Substitutions in a nanobody against a bacterial FMN reductase-like protein

The target is a bacterial NADPH-dependent FMN reductase-like domain-containing protein.

Target sequence: MKKKVVGICGSTRKNETDFAVQHALKILGEEYDCETFYYTVRGKKINPCIHCNQCIKKELTYCPLYEDDDMMPLYEKVFNADVIILGSPVFGMGMTPQLSAVLSRFRPNYILIRDNPNAFYDKLGAAIAVGGTRNGGQEIAITSMHGFFHTNGIIPIGASLGIYAGASIWSQDKTPFDETVDPQCIKNLEVLTRKVGETLKLISK

Starting nanobody, numbered sequentially along the chain: DVQLVESGGGLVQPGGSLRLSCAASESILFTQAIAWYRQGPGEQRELVAVINRKGRQFYADSVKGRFTISRDNAKNMVYLLMSNLRPEDTAVYYCNRYFRQPWGQGTQVTVSS

Predicted complex (target, then binder):
Amino acid sequence: MKKKVVGICGSTRKNETDFAVQHALKILGEEYDCETFYYTVRGKKINPCIHCNQCIKKELTYCPLYEDDDMMPLYEKVFNADVIILGSPVFGMGMTPQLSAVLSRFRPNYILIRDNPNAFYDKLGAAIAVGGTRNGGQEIAITSMHGFFHTNGIIPIGASLGIYAGASIWSQDKTPFDETVDPQCIKNLEVLTRKVGETLKLISK
Amino acid sequence: DVQLVESGGGLVQPGGSLRLSCAASESILFTQAIAWYRQGPGEQRELVAVINRKGRQFYADSVKGRFTISRDNAKNMVYLLMSNLRPEDTAVYYCNRYFRQPWGQGTQVTVSS
Repeated sequence: MKKKVVGICGSTRKNETDFAVQHALKILGEEYDCETFYYTVRGKKINPCIHCNQCIKKELTYCPLYEDDDMMPLYEKVFNADVIILGSPVFGMGMTPQLSAVLSRFRPNYILIRDNPNAFYDKLGAAIAVGGTRNGGQEIAITSMHGFFHTNGIIPIGASLGIYAGASIWSQDKTPFDETVDPQCIKNLEVLTRKVGETLKLISK
Repeated sequence: DVQLVESGGGLVQPGGSLRLSCAASESILFTQAIAWYRQGPGEQRELVAVINRKGRQFYADSVKGRFTISRDNAKNMVYLLMSNLRPEDTAVYYCNRYFRQPWGQGTQVTVSS
């Protein structure tokens, strides 16, 4: 069976973050024969979790408070994924509030993990952050995205030399976006992504 | 526990229509989102459509515009109306609470000339 990859883009605009997430999905799809699913917050209504615990009290795998918003298709995609790619522009040294809202809405994962403590243990995660300056908080945003991986028992993937915890991208801030992303950042993203693909092969044996 | 039983499958020509039925035990439709899934030969089970308690519908891209999920609370039924069927829609179709176990027997849909 093909391995499944979900990419979640936290940008409200079709820009460098959108490109980076989709580029990672393209590599995993074409070079590692993965089934890919792309999810963007752009044009979607996602309410942040308010920590009411109704999902837990009712033992549901989704949020019953906001069951009408655009989270509904995403719960199963994340649960069934072998790889989760998160991408965000840097907002105030962190991920966008829109991505944070999406990630907060996985509180029902408590039910899945309580019922099967190993539900997420062989899933891989990787993080991408795009900033308007070379050292614009990308690593802090990456670390915050890794919080989602750690909370769910997902294996975060990093690489060595110049990549470390995730893909830090400098957009060079030109509009409209075209080929403004630093080429070395794209090379680093590709190295990270291939590390994910190779790790997936290793754990599938 | 809660039981969901699929029916209405069959053999149909390409371009044809078929309505699947999901009979639910009492009250489940008032409290939970219900989904249709399918599993083609040699494939993984995939989500087709979801209907929430309030009747909002969500569809997989592969079926959007061709399939309609609906519910009848008085009869404790959920339906999947499949139109403009294609050979790639051939699968065993399952209804269930949104990605919960256990799975029912499903109902076979075969689209062929």

All structures and binding changes here are computed predictions, not measurements.

1. Problem: How does F58H, in the binder's CDR2, compare with the starting design? Solution: It ranks worse. F58 rests against target M72 and P73, whereas the histidine variant cannot be placed reliably. A smaller, more polar ring probably suits this hydrophobic patch less well.

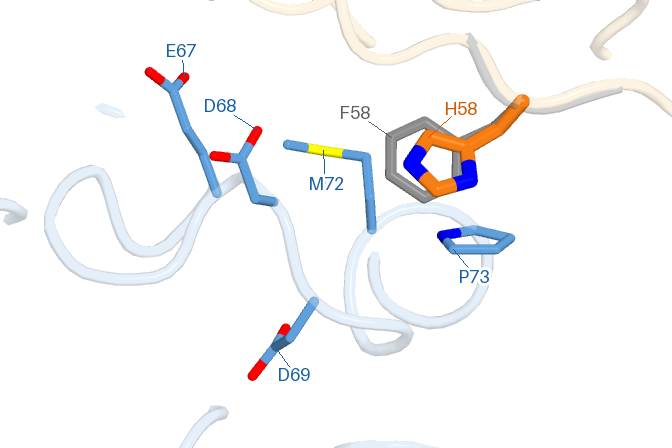
F58H, laid onto the earlier design's pose near target M72 and P73, with the old side chain gray, the new one orange and target residues blue. These views use one predicted model apiece and draw its polar contacts as dashes; the discussion ignores those that don't recur across predictions.

2. Problem: What does R56I do in CDR2? Solution: It is predicted to weaken binding. Binder R56 lies against target D68, hydrogen-bonds to its backbone and forms a salt bridge with D70. The variant has no dependable pose, but isoleucine's lack of charge and side-chain donors plausibly matters beside this acidic loop.

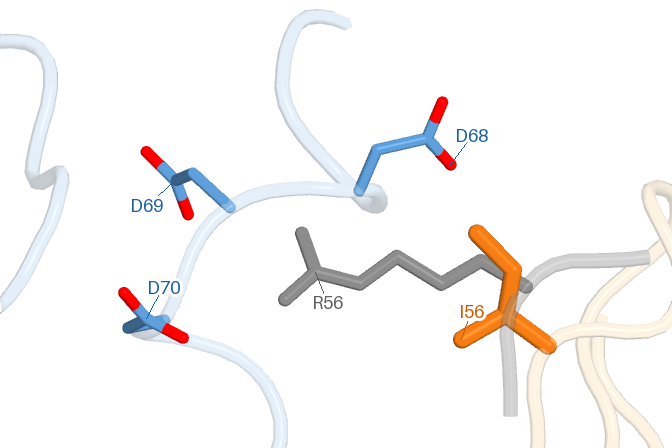
R56I with target D68, D69 and D70.

3. Problem: How does the binder fare with F58A? Solution: This trial ranks worse, so the starting design stays. Its binding arrangement is uncertain, though a methyl group is presumably too small to cover target M72 and P73 as phenylalanine does.

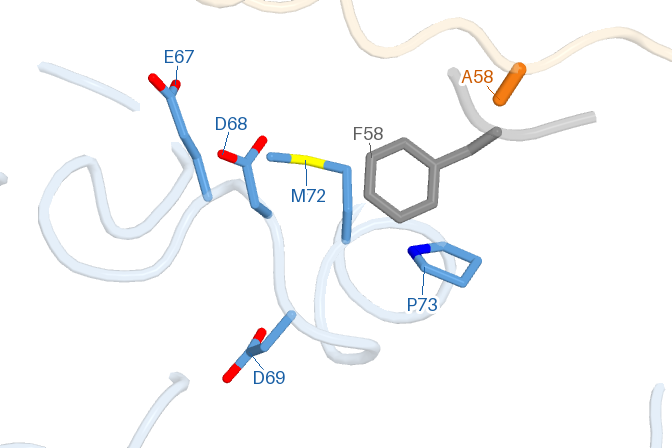
F58A near target M72 and P73.

4. Problem: What follows from N52T in CDR2? Solution: It is expected to enhance affinity greatly and becomes the best design so far. Threonine keeps asparagine's contact with target E67 and hydrogen bond to D68, but loses the bond to the E67 backbone. Binder R53 gains hydrogen bonds to the target's P64 backbone and E67, while binder K54 loses its salt bridge with D68. The branched threonine may settle the loop into a better fit.

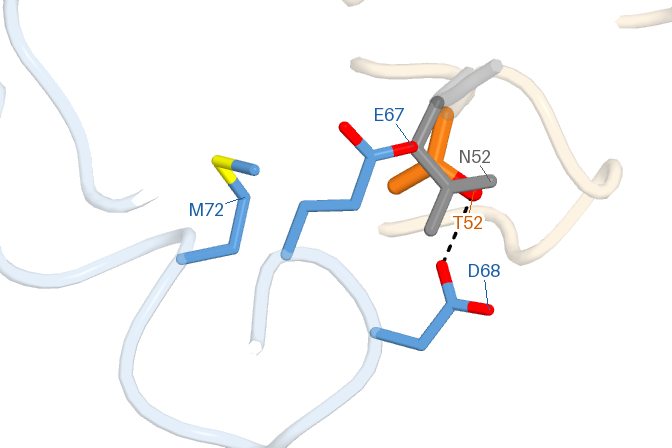
N52T with target E67, D68 and M72.

5. Problem: With T52 in place, what is the effect of F58Y+R100T, in CDR2 and CDR3? Solution: The pair is predicted to be strongly deleterious. Binder Y58 still meets target M72 and P73 and adds a hydrogen bond to the D69 backbone. Binder T100 only grazes target T61, giving up arginine's closer contact there, its hydrogen bond to the E59 backbone and its salt bridge with D115. Those losses are a plausible cause, but neither substitution is isolated.

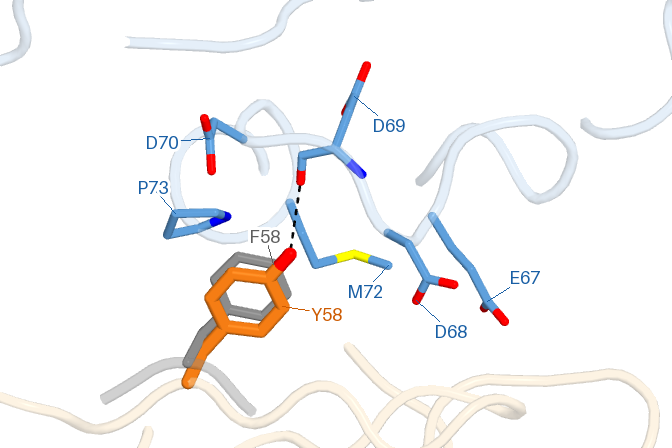
F58Y near target D69, M72 and P73.

6. Problem: How does R56Y+F99W, also spanning CDR2 and CDR3, rank? Solution: Far worse than the best design so far. Binder Y56 touches target M72 in place of arginine's bonds to D68 and D70. Binder W99 keeps phenylalanine's contacts with target T61 and F79 and reaches N80, but leaves Y75, E76 and L112. The lost charge, the bulkier ring or both could be responsible.

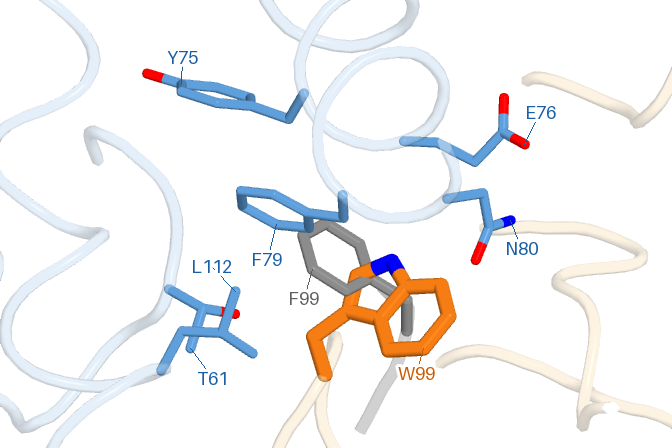
F99W among target T61, Y75, E76, F79, N80 and L112.

7. Problem: What happens with F58M in the binder? Solution: The model expects it to reduce affinity. Methionine touches target M72 and P73 just as phenylalanine does, so the contacts do not explain the result. A flexible chain may fit less snugly than a flat ring.

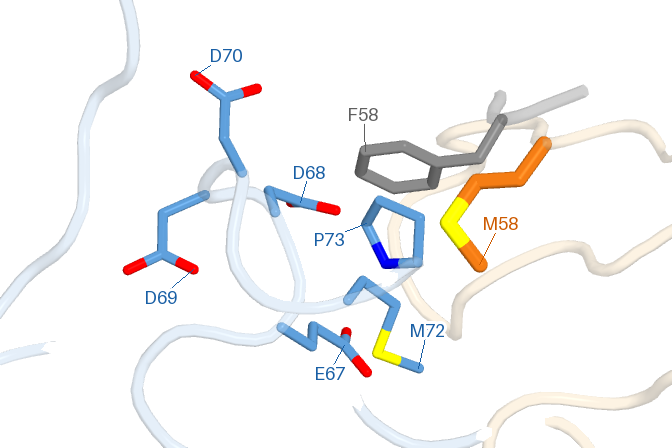
F58M near target M72 and P73.

8. Problem: What about F58L? Solution: It ranks worse. Binder L58 retains target M72 but loses P73, and a new hydrogen bond from binder R56 to the target's D69 backbone evidently does not compensate. Hydrophobicity alone seems insufficient here.

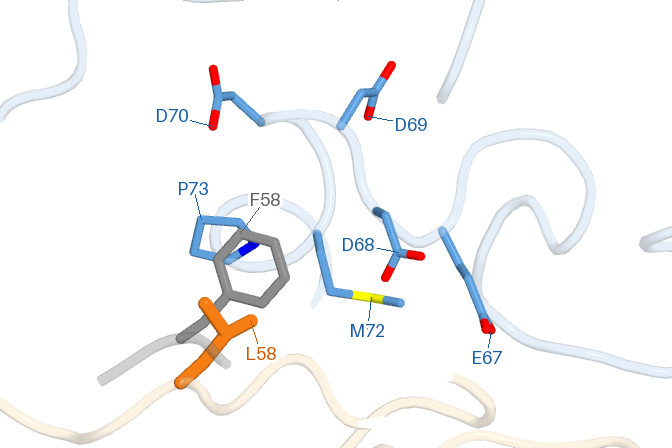
F58L near target D69, M72 and P73.

9. Problem: How does R53L+Y98D, in CDR2 and CDR3, affect the design? Solution: The combination is predicted to be neutral and is not kept. Binder L53 still lies against target E67 and bonds to it through its own backbone. It gives up arginine's salt bridge with E67 and bond to the P64 backbone, but also its proximity to the like-charged target K58. Binder D98 hydrogen-bonds to target T61 and stays against Y62, losing tyrosine's contacts with M72, Y75 and E76. Gains and losses may cancel, so neither substitution is necessarily neutral alone.

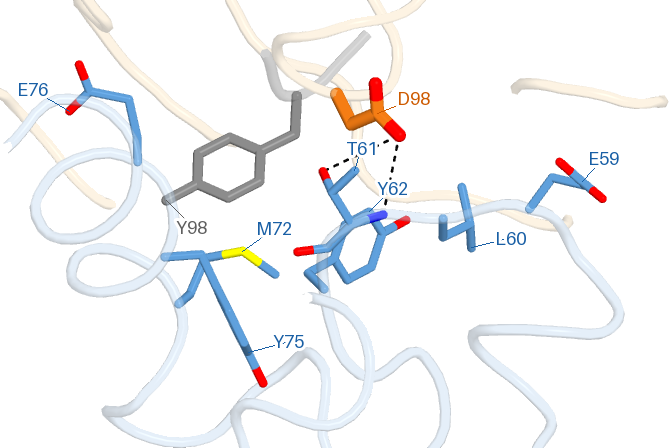
Y98D near target T61, Y62, M72, Y75 and E76.

10. Problem: What does Q32R+A33R do in CDR1? Solution: It is predicted to be very damaging. Binder Q32 normally touches target L60, while A33 sits against Y62 and bonds to it through the backbone. The variant yields no trustworthy pose. Two long, charged side chains may be hard to accommodate on this largely nonpolar surface.

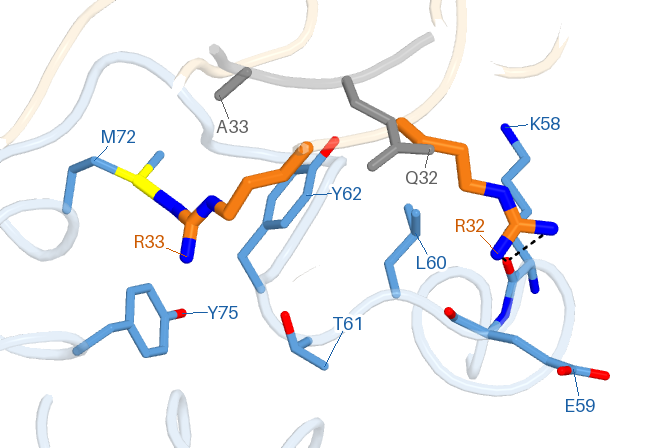
Q32R+A33R near target L60 and Y62.

11. Problem: How does A33I in CDR1 compare? Solution: It is predicted to strengthen binding and joins T52 in the best design so far. Binder I33 preserves alanine's backbone hydrogen bond and contact with target Y62, and extends to E67 and M72. It probably fills space that alanine leaves empty. Elsewhere, binder R100 gains contact with target I111, while binder R53 loses its bond to the target's P64 backbone.

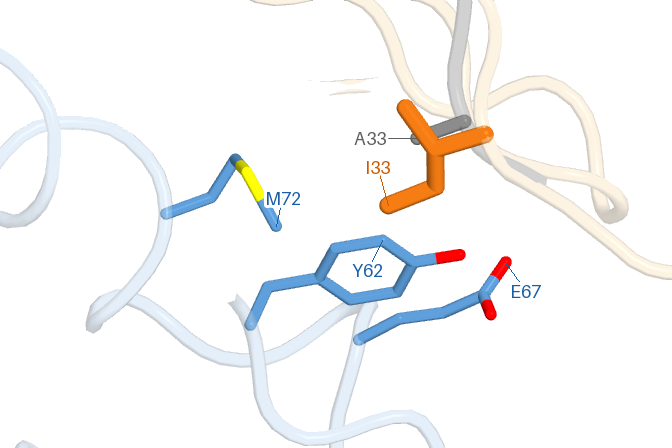
A33I with target Y62, E67 and M72.

12. Problem: What is the outcome of Q32F, next to the binder's I33? Solution: The variant ranks worse. Glutamine's contact with target L60 disappears, and phenylalanine only brushes Y62. The rigid ring seems unable to reach the surface that glutamine uses.

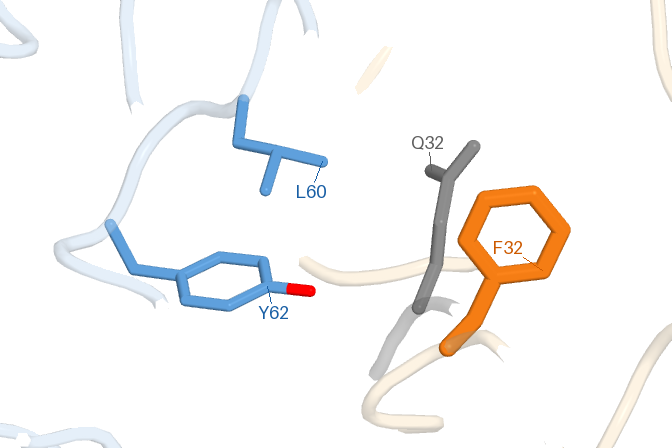
Q32F with target L60 and Y62.

13. Problem: How does R53A in CDR2 fare? Solution: It is expected to reduce affinity sharply. Binder R53 lies along target E67, with a salt bridge and a backbone hydrogen bond, while the alanine variant cannot be positioned with confidence. Since leucine is tolerated alongside Y98D, the missing bulk may matter as well as, or more than, the missing charge.

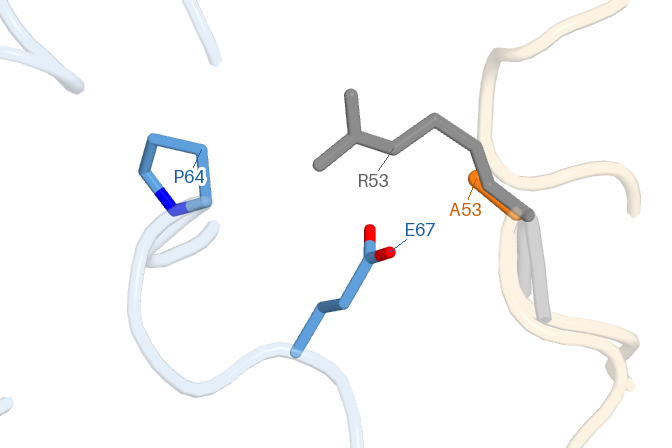
R53A with target P64 and E67.

14. Problem: What results from T31Y+I33M in CDR1? Solution: The pair ranks far worse. Binder T31 has only a glancing contact with target Y62, and Y31 has no consistent partner. Binder M33 reproduces isoleucine's contacts with target Y62, E67 and M72. In the binder's framework, Y37 gains contact with target E76 as L47 loses it. These changes do not explain so large a drop, or reveal which substitution causes it.

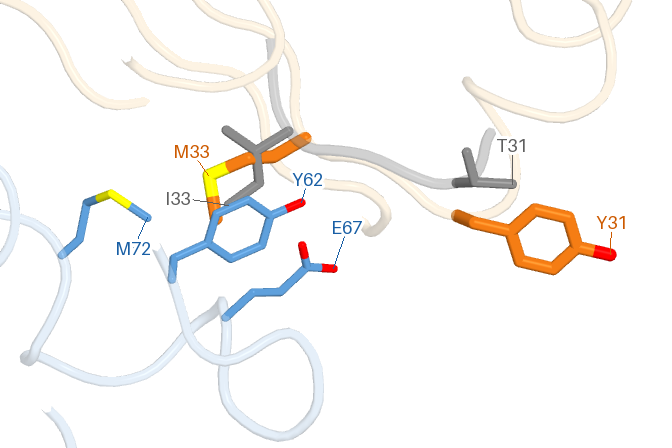
T31Y+I33M with target Y62, E67 and M72.

15. Problem: What does T52N do, restoring the original CDR2 residue? Solution: It is predicted to weaken binding greatly. Binder T52 touches target E67 and D68 and hydrogen-bonds to D68, whereas the asparagine variant has no reliable pose. This mirrors trial 4 and suggests that threonine's compact, branched shape matters with I33 present too.

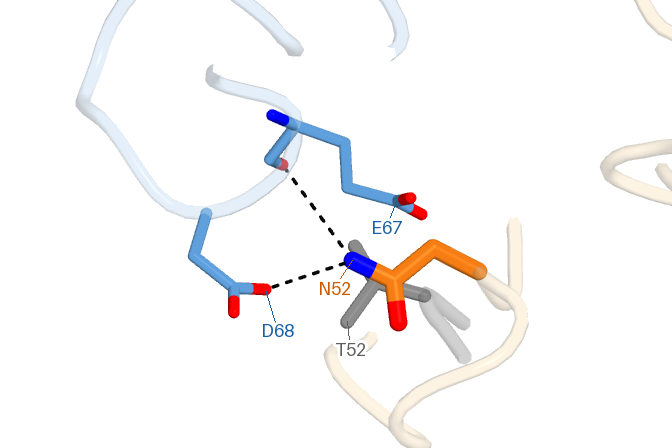
T52N with target E67 and D68.

16. Problem: How does K54G+Y98F, in CDR2 and CDR3, perform? Solution: It is predicted to be beneficial, and both substitutions are kept. Binder K54 rests against target D68, while glycine only skims E67 and D68. Binder F98 retains tyrosine's backbone hydrogen bond to target T61 and contacts with Y62, M72 and Y75, losing the bond to the E76 backbone. The contacts do not explain the gain. Glycine may ease the loop's turn, or removing a hydroxyl may suit the nonpolar surroundings, but neither is tested alone.

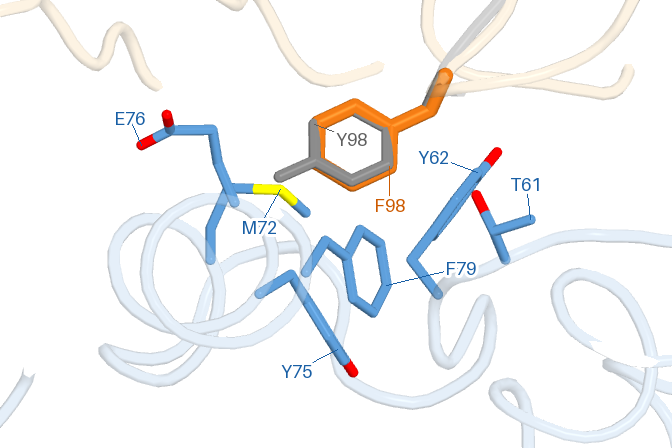
Y98F among target T61, Y62, M72, Y75, E76 and F79.

The best design overall carries A33I+N52T+K54G+Y98F. It ranks far better than the start, and its interface is predicted with confidence.

Final sequence: DVQLVESGGGLVQPGGSLRLSCAASESILFTQIIAWYRQGPGEQRELVAVITRGGRQFYADSVKGRFTISRDNAKNMVYLLMSNLRPEDTAVYYCNRFFRQPWGQGTQVTVSS

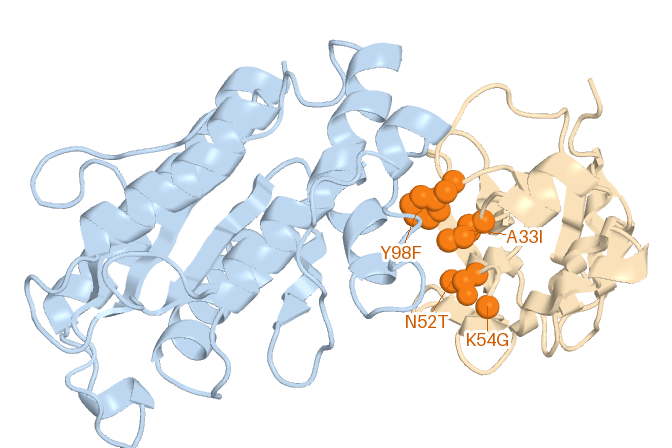
The final complex, with the target pale blue, the binder pale orange and side chains that differ from the start as orange spheres.

Against this target, the predictions favor hydrophobic coverage around its M72: isoleucine at binder position 33, reaching target Y62, and phenylalanine at binder position 58, reaching target P73. The best design also sets binder F98 against target Y62 and Y75, and F99 against target E76 and F79, although a ring at 98 is not shown to be essential.

Along the target's acidic E67 to D70 stretch, the predictions favor binder T52 for its compact hydrogen-bonding side chain, a sizeable residue at 53 and the positive charge of R56. Binder position 54 can do without its charge, at least alongside F98. Binder Q32 and R100 are best retained, beside target L60 and D115 respectively, though R100 is only replaced as part of a pair.

The predictions argue against asparagine at binder position 52, alanine at 53, uncharged replacements at 56, smaller or more flexible residues at 58, and phenylalanine or paired arginines beside target L60 and Y62 at positions 32 and 32–33 respectively.